# Nanobody variants against a Pedobacter DUF2442 domain-containing protein

The target is a DUF2442 domain-containing protein from Pedobacter.

Target sequence: MIRFDLQYKGRKLTIDPQENGVYRIMDGEEKIGVIYATIDNGNIGWSTQDELPNDFVKELGSLITEHNDSSS

Starting nanobody, numbered sequentially rather than by an antibody scheme: ELQLVESGGGLVQAGGSLTVSCAASGFSLNHYPMGWSRQAPGKERELVAGIGPLGDTSYADTVKGRFTISRDNAKNTLYLQMNSLKPEDTAMYYCARLRPGPRPDTVIEVYWGQGTQVTVSG

Predicted starting complex, target first:
């Protein structure tokens, strides 16, 4: 998959897709963290093993979802 | 172009087992949440099993312990193994690519196939 940029609260973040639905979040050359989609109790969410705010993970996940829909 | 093609449905007696398959093309299954839903005549569509990109799984209470979702990334194929089948499992079964819905705790099927019929007699 190809890297792409997103605007998040006035900042440009680079999203670097990895294998298996895992996404590395970059601010320039600085790694912010990694997020991934999950399924739990019939619901789809986004999670991270990094210390990132819940709202950040959810909002980035939503933007990635919209990107994936338009790129299909 | 994106395609999901279900197969393997048929007639089976109560207590029996059946595996249905879904061949995907135009995208890699392991990049997105995927699932199986079903719809019987006069009933609402029900998501019965889901699998996340990293292999985490979820099942509806009505099938938990009897159904197993899995995938083969090399063949880009999703599976649903159904054991201890009951007449109430009779439905058209659909493979779907999933995303979160606009409201909390909702799921949207963004793509699905034409389905494969499973009929459980007895």
């Amino acid at each position: 998959m190809i890297r792409f940029d997103l605007q998040y609260k006035g900042r440009k973040l680079t999203i670097d897709p990895q294998e298996n639905g895992v996404y590395r979040i970059m601010d320039g050359e600085e790694k912010i963290g990694v997020i991934y989609a999950t399924i739990d109790n019939g619901n789809i969410g986004w999670s991270t093993q990094d210390e990132l705010p819940n709202d950040f993970v959810k909002e980035l996940g939503s933007l990635i979802t919209e990107h994936n829909d338009s790129s299909s | 172009e994106l395609q999901l093609v279900e197969s393997g449905g048929g007639l089976v007696q109560a207590g029996g087992s059946l595996t249905v398959s879904c061949a995907a093309s135009g995208f890699s299954l392991n990049h997105y949440p995927m699932g199986w839903s079903r719809q019987a005549p006069g009933k609402e569509r029900e998501l019965v099993a889901g699998i996340g990109p990293l292999g985490d799984t979820s099942y509806a209470d009505t099938v938990k312990g009897r159904f197993t979702i899995s995938r083969d990334n090399a063949k880009n194929t999703l599976y649903l193994q159904m054991n201890s089948l009951k007449p109430e499992d009779t439905a058209m079964y659909y493979c779907a690519r999933l995303r979160p819905g606009p409201r909390p705790d909702t799921v949207i099927e963004v793509y699905w196939g034409q389905g494969t019929q499973v009929t459980v007699s007895g």

Every complex described here is a computed model, and every binding outcome is a prediction drawn from those models rather than a measurement.

## p.Arg99Tyr

With p.Arg99Tyr on the binder, predicted binding is far down against the starting sequence. Arg99, in CDR3, lies against target Thr65 and forms a salt bridge with Asp69 on the same helix. Tyrosine gives no reliable model of the complex, so its contacts cannot be read, but losing a positive charge opposite an acidic surface is a plausible cause. The starting nanobody remains the parent sequence, on which the next variant is built.

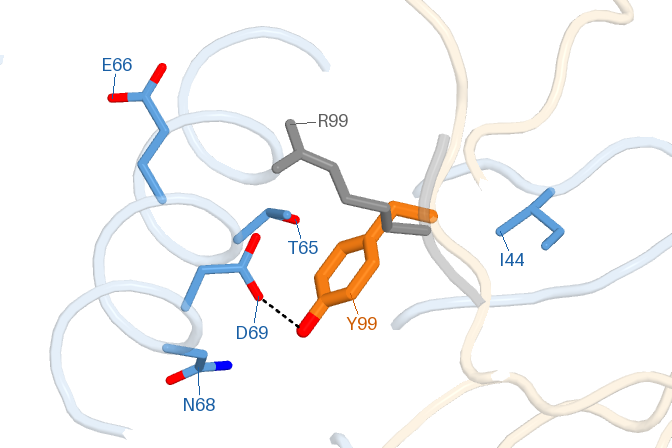
The p.Arg99Tyr swap, with the old side chain in gray, the new one in orange, and target Ile44, Thr65, Glu66, Asn68 and Asp69 in blue. Only one of the repeated predictions is pictured each time, with dashes for its possible hydrogen bonds; a bond that most other predictions lack is treated as absent in the text.

## p.Pro33Val

The takeaway for p.Pro33Val is that predicted binding improves greatly. Proline at this CDR1 position touches target Ile44, whereas valine reaches both Ile39 and Ile44. A small branched hydrophobe probably fits this pair of isoleucines better than the proline ring does. Nearby, binder Asn30 moves its hydrogen bond from target Asn20 to the Glu19 backbone, and binder Leu54 loses touch with Asn20. Val33 joins the parent sequence.

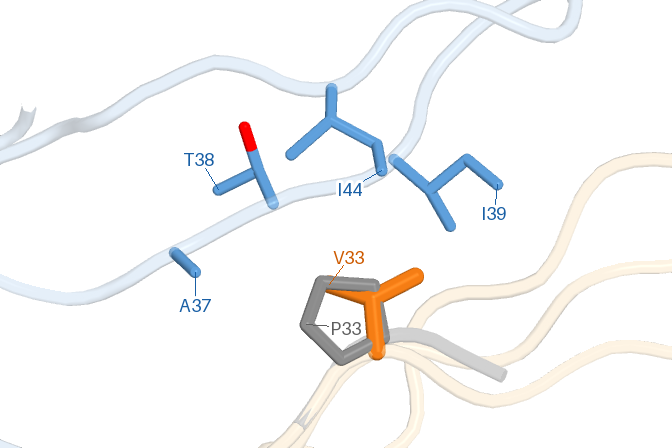
The p.Pro33Val swap beside target Ala37, Thr38, Ile39 and Ile44.

## p.Asp105Thr

Introducing p.Asp105Thr into the binder keeps its predicted affinity about where it was. In CDR3, Asp105 rests against target Asn43, while threonine meets that residue through a backbone hydrogen bond. Binder Tyr111 also picks up a contact with target Ser72. The carboxylate seems dispensable here, but the swap brings no clear gain and is left out.

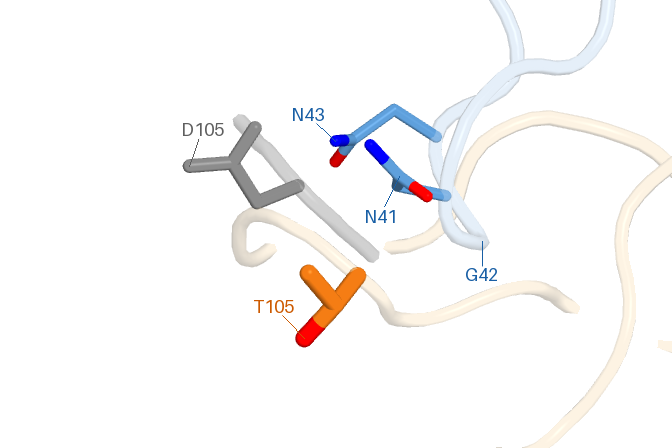
The p.Asp105Thr swap near target Asn41, Gly42 and Asn43, with the old binder overlaid on the new pose.

## p.His31Met + p.Asp56Asn + p.Asp105Gly + p.Val110Ala

If p.His31Met + p.Asp56Asn + p.Asp105Gly + p.Val110Ala are made together, the binder is expected to bind better. In CDR1, His31 touches only target Met1, while the flexible, nonpolar methionine also reaches Gly21 and Tyr23. In CDR2, Asn56 keeps the aspartate's hydrogen bond to the target Ile39 backbone. In CDR3, Gly105 gives up most of the contact with target Asn43, which binder Val107 now meets, and position 110 only grazes target Asp69 as either valine or alanine.

The broader packing of Met31 is an attractive explanation, but that swap is never tested alone and cannot be given the credit. All four swaps enter the parent sequence.

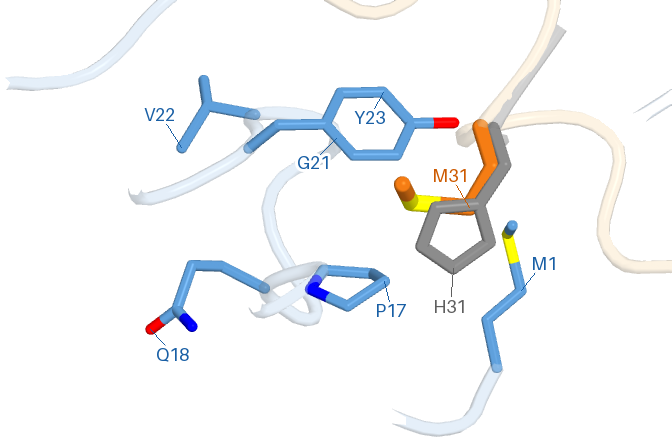
The p.His31Met swap among target Met1, Pro17, Gln18, Gly21, Val22 and Tyr23.

## p.Val33Ile

After p.Val33Ile, the binder is predicted to hold the target more loosely than the parent sequence does. Isoleucine retains target Ile39 and Ile44 and adds Ala37 and Thr38, while binder Val107 loses target Asn43. Touching more of the target does not guarantee a better fit: the extra carbon may crowd a space that valine already fills well. Val33 stays.

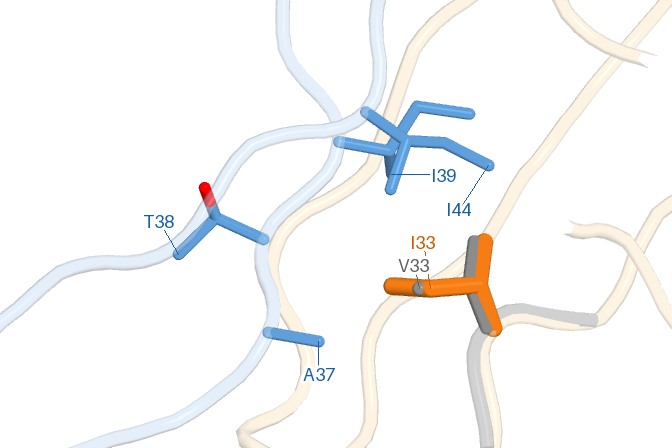
The p.Val33Ile swap with target Ala37, Thr38, Ile39 and Ile44.

## p.Val107Leu

What p.Val107Leu does to predicted binding is leave it essentially as is. Both side chains at this CDR3 position lean on target Ile44, and leucine trades target Asn43 for Gly42. Either aliphatic residue apparently covers the isoleucine adequately, so size looks less critical than at binder position 33. The parent sequence keeps valine.

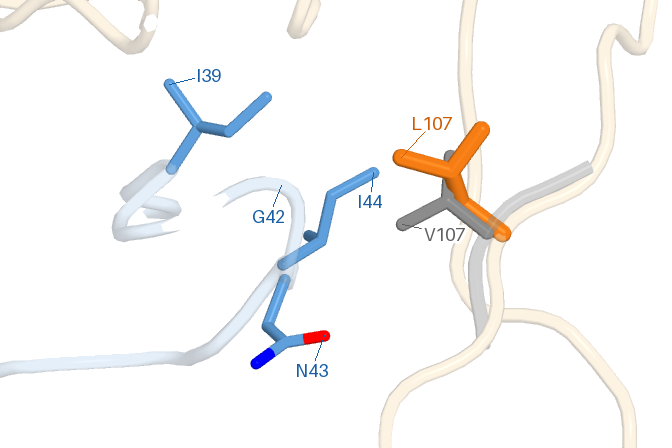
The p.Val107Leu swap next to target Ile39, Gly42, Asn43 and Ile44.

## p.Ile51Phe + p.Pro53Thr + p.Arg97Asn + p.Arg99Tyr

With p.Ile51Phe + p.Pro53Thr + p.Arg97Asn + p.Arg99Tyr on the binder, computed binding falls far below that of the parent sequence. In CDR2, position 51 only brushes target Ile39 before and after. Thr53 replaces the proline's packing against target Gly21 and Ala37 with hydrogen bonding to the Ala37 backbone, and binder Val33 now touches Ala37 too.

In CDR3, Arg97 hydrogen-bonds to target Ser72 and the Asn68 backbone, whereas the shorter asparagine finds no lasting partner. Tyr99 lies against target Thr65 and Asp69 but cannot reproduce the arginine's salt bridges to Glu66 and Asp69. Removing both arginines from this acidic region is a likely cost, consistent with the result for p.Arg99Tyr alone, although each swap's share is unresolved. None is kept.

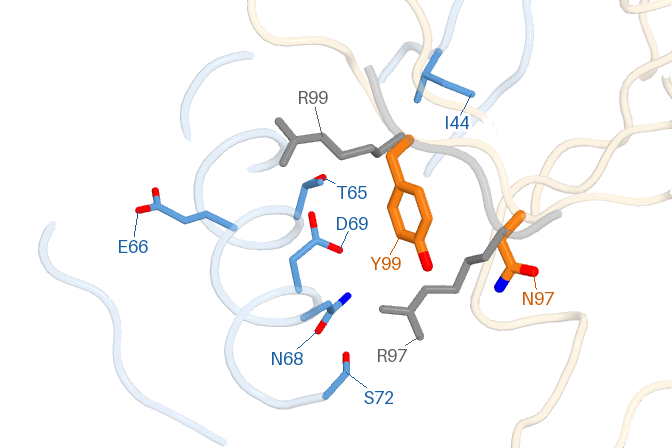
The p.Arg97Asn + p.Arg99Tyr swaps with target Ile44, Thr65, Glu66, Asn68, Asp69 and Ser72.

## p.Thr57Trp

For p.Thr57Trp, the takeaway is that modelled binding holds steady. Threonine at this CDR2 position makes only glancing contact with target Ile39, and the much larger tryptophan does no more. The side chain probably points away from the interface, where added bulk has little effect. Thr57 is retained.

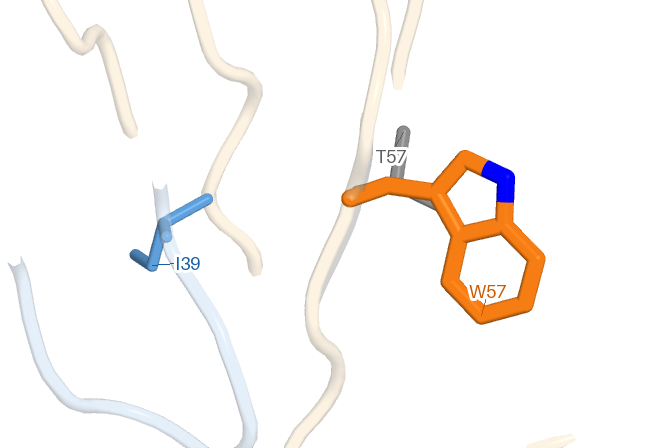
The p.Thr57Trp swap with target Ile39.

## p.Thr106Ser

Introducing p.Thr106Ser leaves the binder's computed affinity roughly unchanged. Both residues at this CDR3 position sit at the fringe of target Asn43, so the threonine methyl group seems to contribute little. A hydrogen bond appears between binder Tyr111 and target Ser72 without shifting the outcome, and the swap is not carried forward.

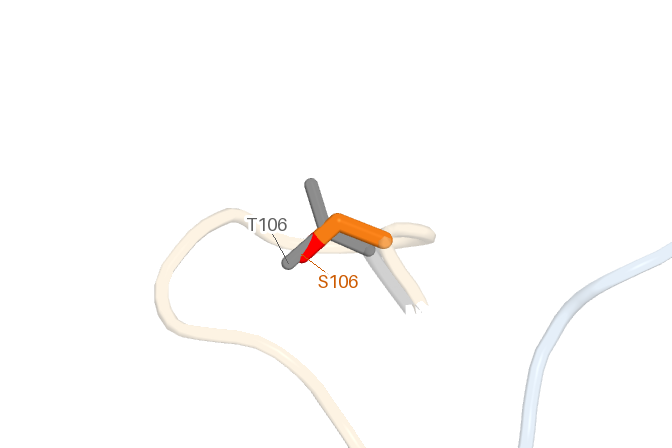
The p.Thr106Ser swap, with no target residue near enough to be drawn.

## p.Asn56Asp

If p.Asn56Asp is made, the binder is predicted to bind the target better. This restores the starting residue and suggests that the earlier group of four swaps gained despite its asparagine. Both side chains hydrogen-bond to the target Ile39 backbone, so the local contacts do not explain the difference, though a carboxylate may accept that bond more favorably than an amide. Elsewhere, binder Tyr111 gains a hydrogen bond to target Ser72, and binder Val107 loses target Asn43. Asp56 goes into the parent sequence.

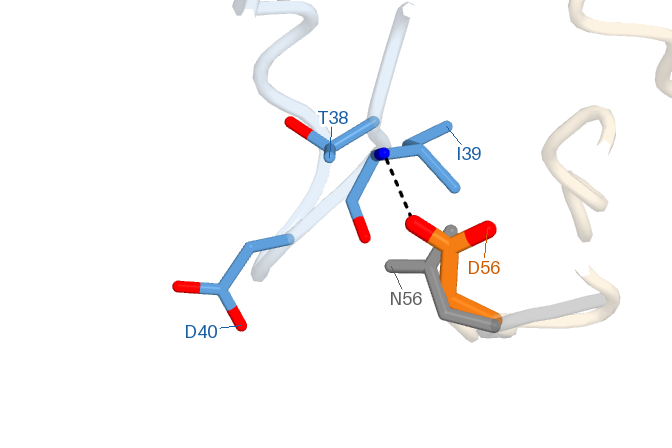
The p.Asn56Asp swap alongside target Thr38, Ile39 and Asp40.

## p.Ser58Leu

After p.Ser58Leu, the binder's modelled hold on the target is far looser than that of the parent sequence. Ser58, in CDR2, sits against target Ile39 and hydrogen-bonds to the backbone of Asn41 and Gly42 in the adjoining loop. Leucine touches Ile39 and Gly42 but has no hydroxyl, which probably leaves those backbone groups without a partner.

The changes extend across the interface. Binder Asn30 shifts from target Glu19 to Gly21, binder Met31 trades target Pro17 for Glu19 and Asn20, and binder Leu54 loses target Val22. Serine stays.

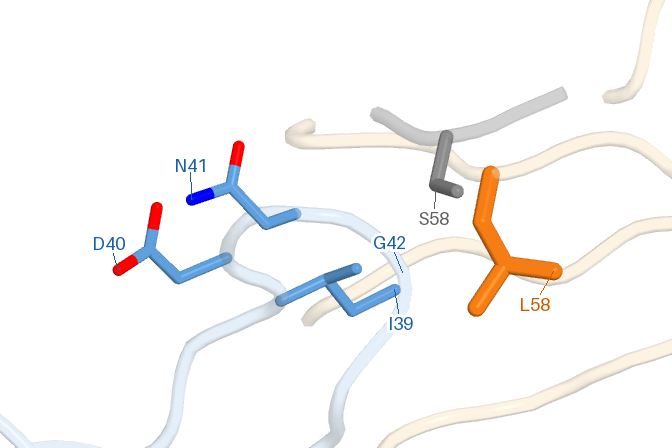
The p.Ser58Leu swap beside target Ile39, Asp40, Asn41 and Gly42.

## p.Gly105Ile

What p.Gly105Ile does to predicted binding is weaken it. Glycine skims target Gly42 and Asn43, while isoleucine makes no persistent contact at all. The surrounding CDR3 contacts rearrange: binder Leu98 takes over from Val107 against target Ile44, and binder Pro100 reaches target Trp46. In CDR1, Val33 adds target Ala37. Since aspartate and threonine behave alike at position 105, the trouble may be a bulky, wholly nonpolar side chain changing how the loop settles. The parent sequence keeps Gly105.

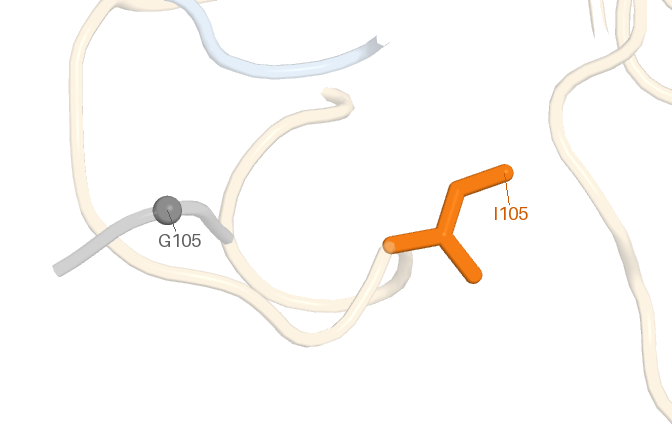
The p.Gly105Ile swap, with the old binder overlaid on the new pose and no target residue close enough to be drawn.

## p.Gly50Phe

With p.Gly50Phe on the binder, expected binding is down relative to the parent sequence. Glycine at this CDR2 position scarcely reaches target Ile39, whereas phenylalanine presses against Ile39 and Gly42. Binder Asp56 also gains packing with that isoleucine, but binder Pro53 loses target Ala37. In CDR1, Asn30 shifts from target Glu19 to Gly21, and Met31 from target Pro17 to Glu19. The ring may act as a wedge, making its own contacts while disturbing others. Gly50 remains.

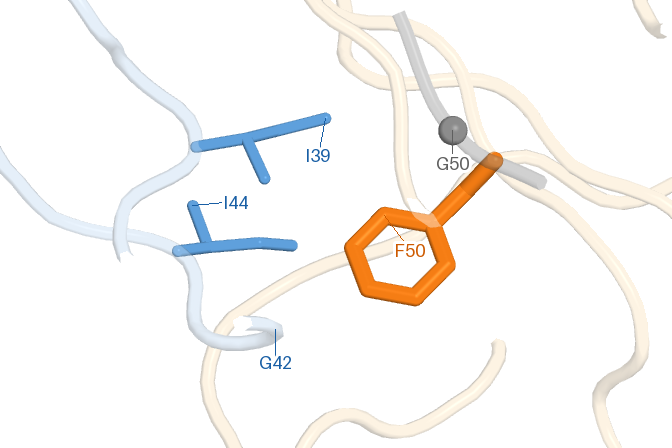
The p.Gly50Phe swap with target Ile39, Gly42 and Ile44.

## p.Asp56Ser

The upshot of p.Asp56Ser is that predicted binding holds about level. Serine preserves the hydrogen bond to the target Ile39 backbone, while binder Arg97 loses its bond to the target Asn68 backbone at no evident cost. Neutral serine matches aspartate where asparagine falls short, so position 56 does not appear to need a charge. The geometry of the hydrogen bond may matter more. Asp56 stays in the parent sequence.

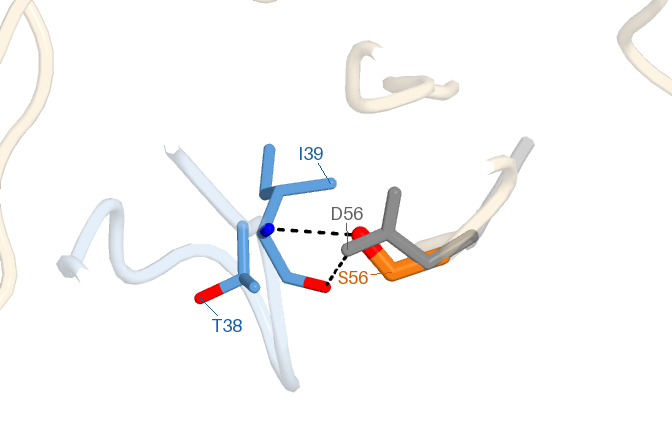
The p.Asp56Ser swap next to target Thr38 and Ile39.

## p.Ser58Gly

Introducing p.Ser58Gly into the binder sharply lowers its predicted affinity. Glycine loses the serine's hydrogen bonds to the backbone of target Asn41 and Gly42, along with most of its contact with Ile39. CDR1 shifts as well: binder Asn30 bonds to target Asn20 instead of Glu19, and binder Met31 exchanges target Pro17 and Tyr23 for Glu19 and Asn20. Both a larger and a smaller residue fare much worse at position 58, which points to the missing hydroxyl as the common cause. Ser58 is kept.

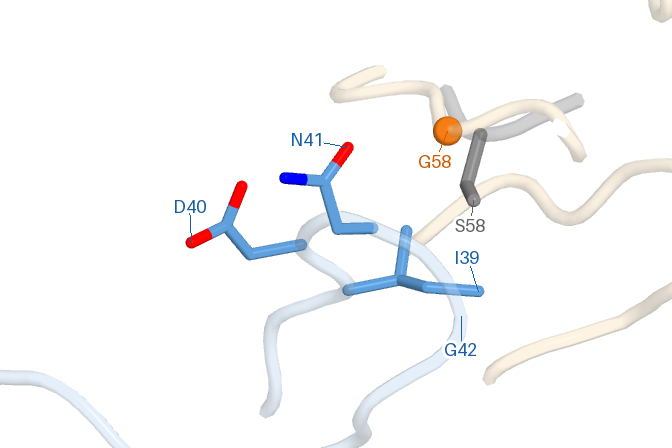
The p.Ser58Gly swap near target Ile39, Asp40, Asn41 and Gly42.

## p.Tyr32Phe

After p.Tyr32Phe, the binder is expected to hold the target about as tightly as the parent sequence does. Either ring at this CDR1 position rests on target Asn68, and phenylalanine also touches target Met1. Binder Arg97 gains a salt bridge to target Asp69 with no clear benefit. The ring seems sufficient without its hydroxyl, and the parent sequence is unchanged.

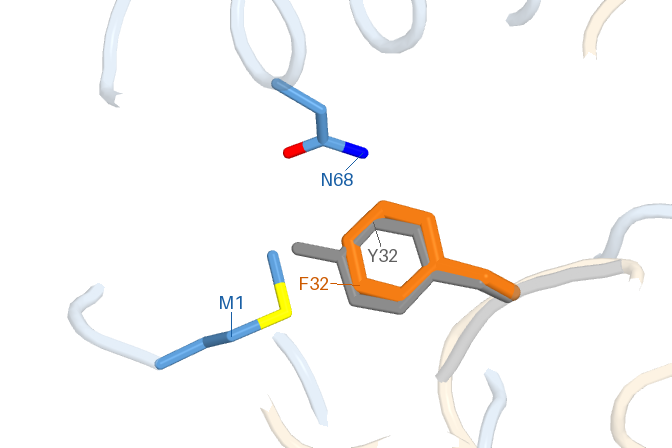
The p.Tyr32Phe swap with target Met1 and Asn68.

## The resulting design and what the target favors

The best design overall carries p.His31Met + p.Pro33Val + p.Asp105Gly + p.Val110Ala. It is predicted to bind far better than the starting nanobody, and its interface is modelled with confidence.

Final sequence: ELQLVESGGGLVQAGGSLTVSCAASGFSLNMYVMGWSRQAPGKERELVAGIGPLGDTSYADTVKGRFTISRDNAKNTLYLQMNSLKPEDTAMYYCARLRPGPRPGTVIEAYWGQGTQVTVSG

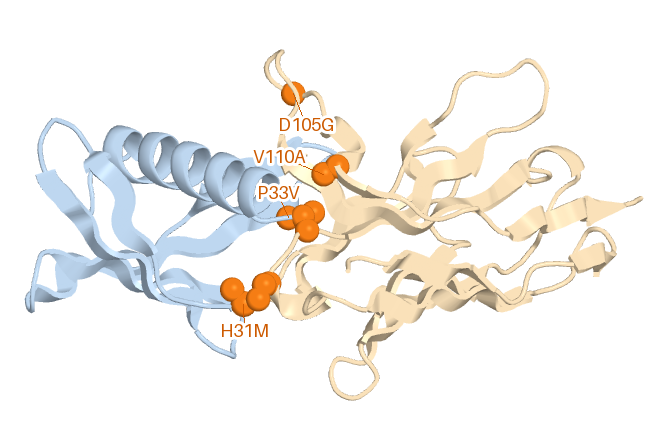
The whole final complex, with the target in pale blue, the binder in pale orange and the side chains that differ from the start as orange spheres.

The predictions favor closely fitted hydrophobic cover for target Ile39 and Ile44. Valine suits binder position 33 better than proline or isoleucine, with support from Pro100 and either valine or leucine at 107. Beside that patch, they favor small polar side chains that pair with the target backbone: above all serine at binder position 58, for target Asn41 and Gly42, and aspartate or serine at 56, for target Ile39.

At the target's acidic helix, the models favor binder Arg99 opposite target Glu66 and Asp69, while binder Arg97 and Tyr111 hydrogen-bond to target Ser72 and an aromatic ring at binder position 32 covers target Asn68. Binder Met31, Pro53 and Leu54 add nonpolar packing around target Gly21, Val22 and Tyr23, though their individual worth is untested. Binder positions 57 and 106 tolerate the swaps tried.

The predictions argue against replacing the binder's Arg99 with tyrosine, removing its Ser58 hydroxyl, placing asparagine at 56, going larger than valine at 33, or putting bulky hydrophobic side chains at 50 or 105.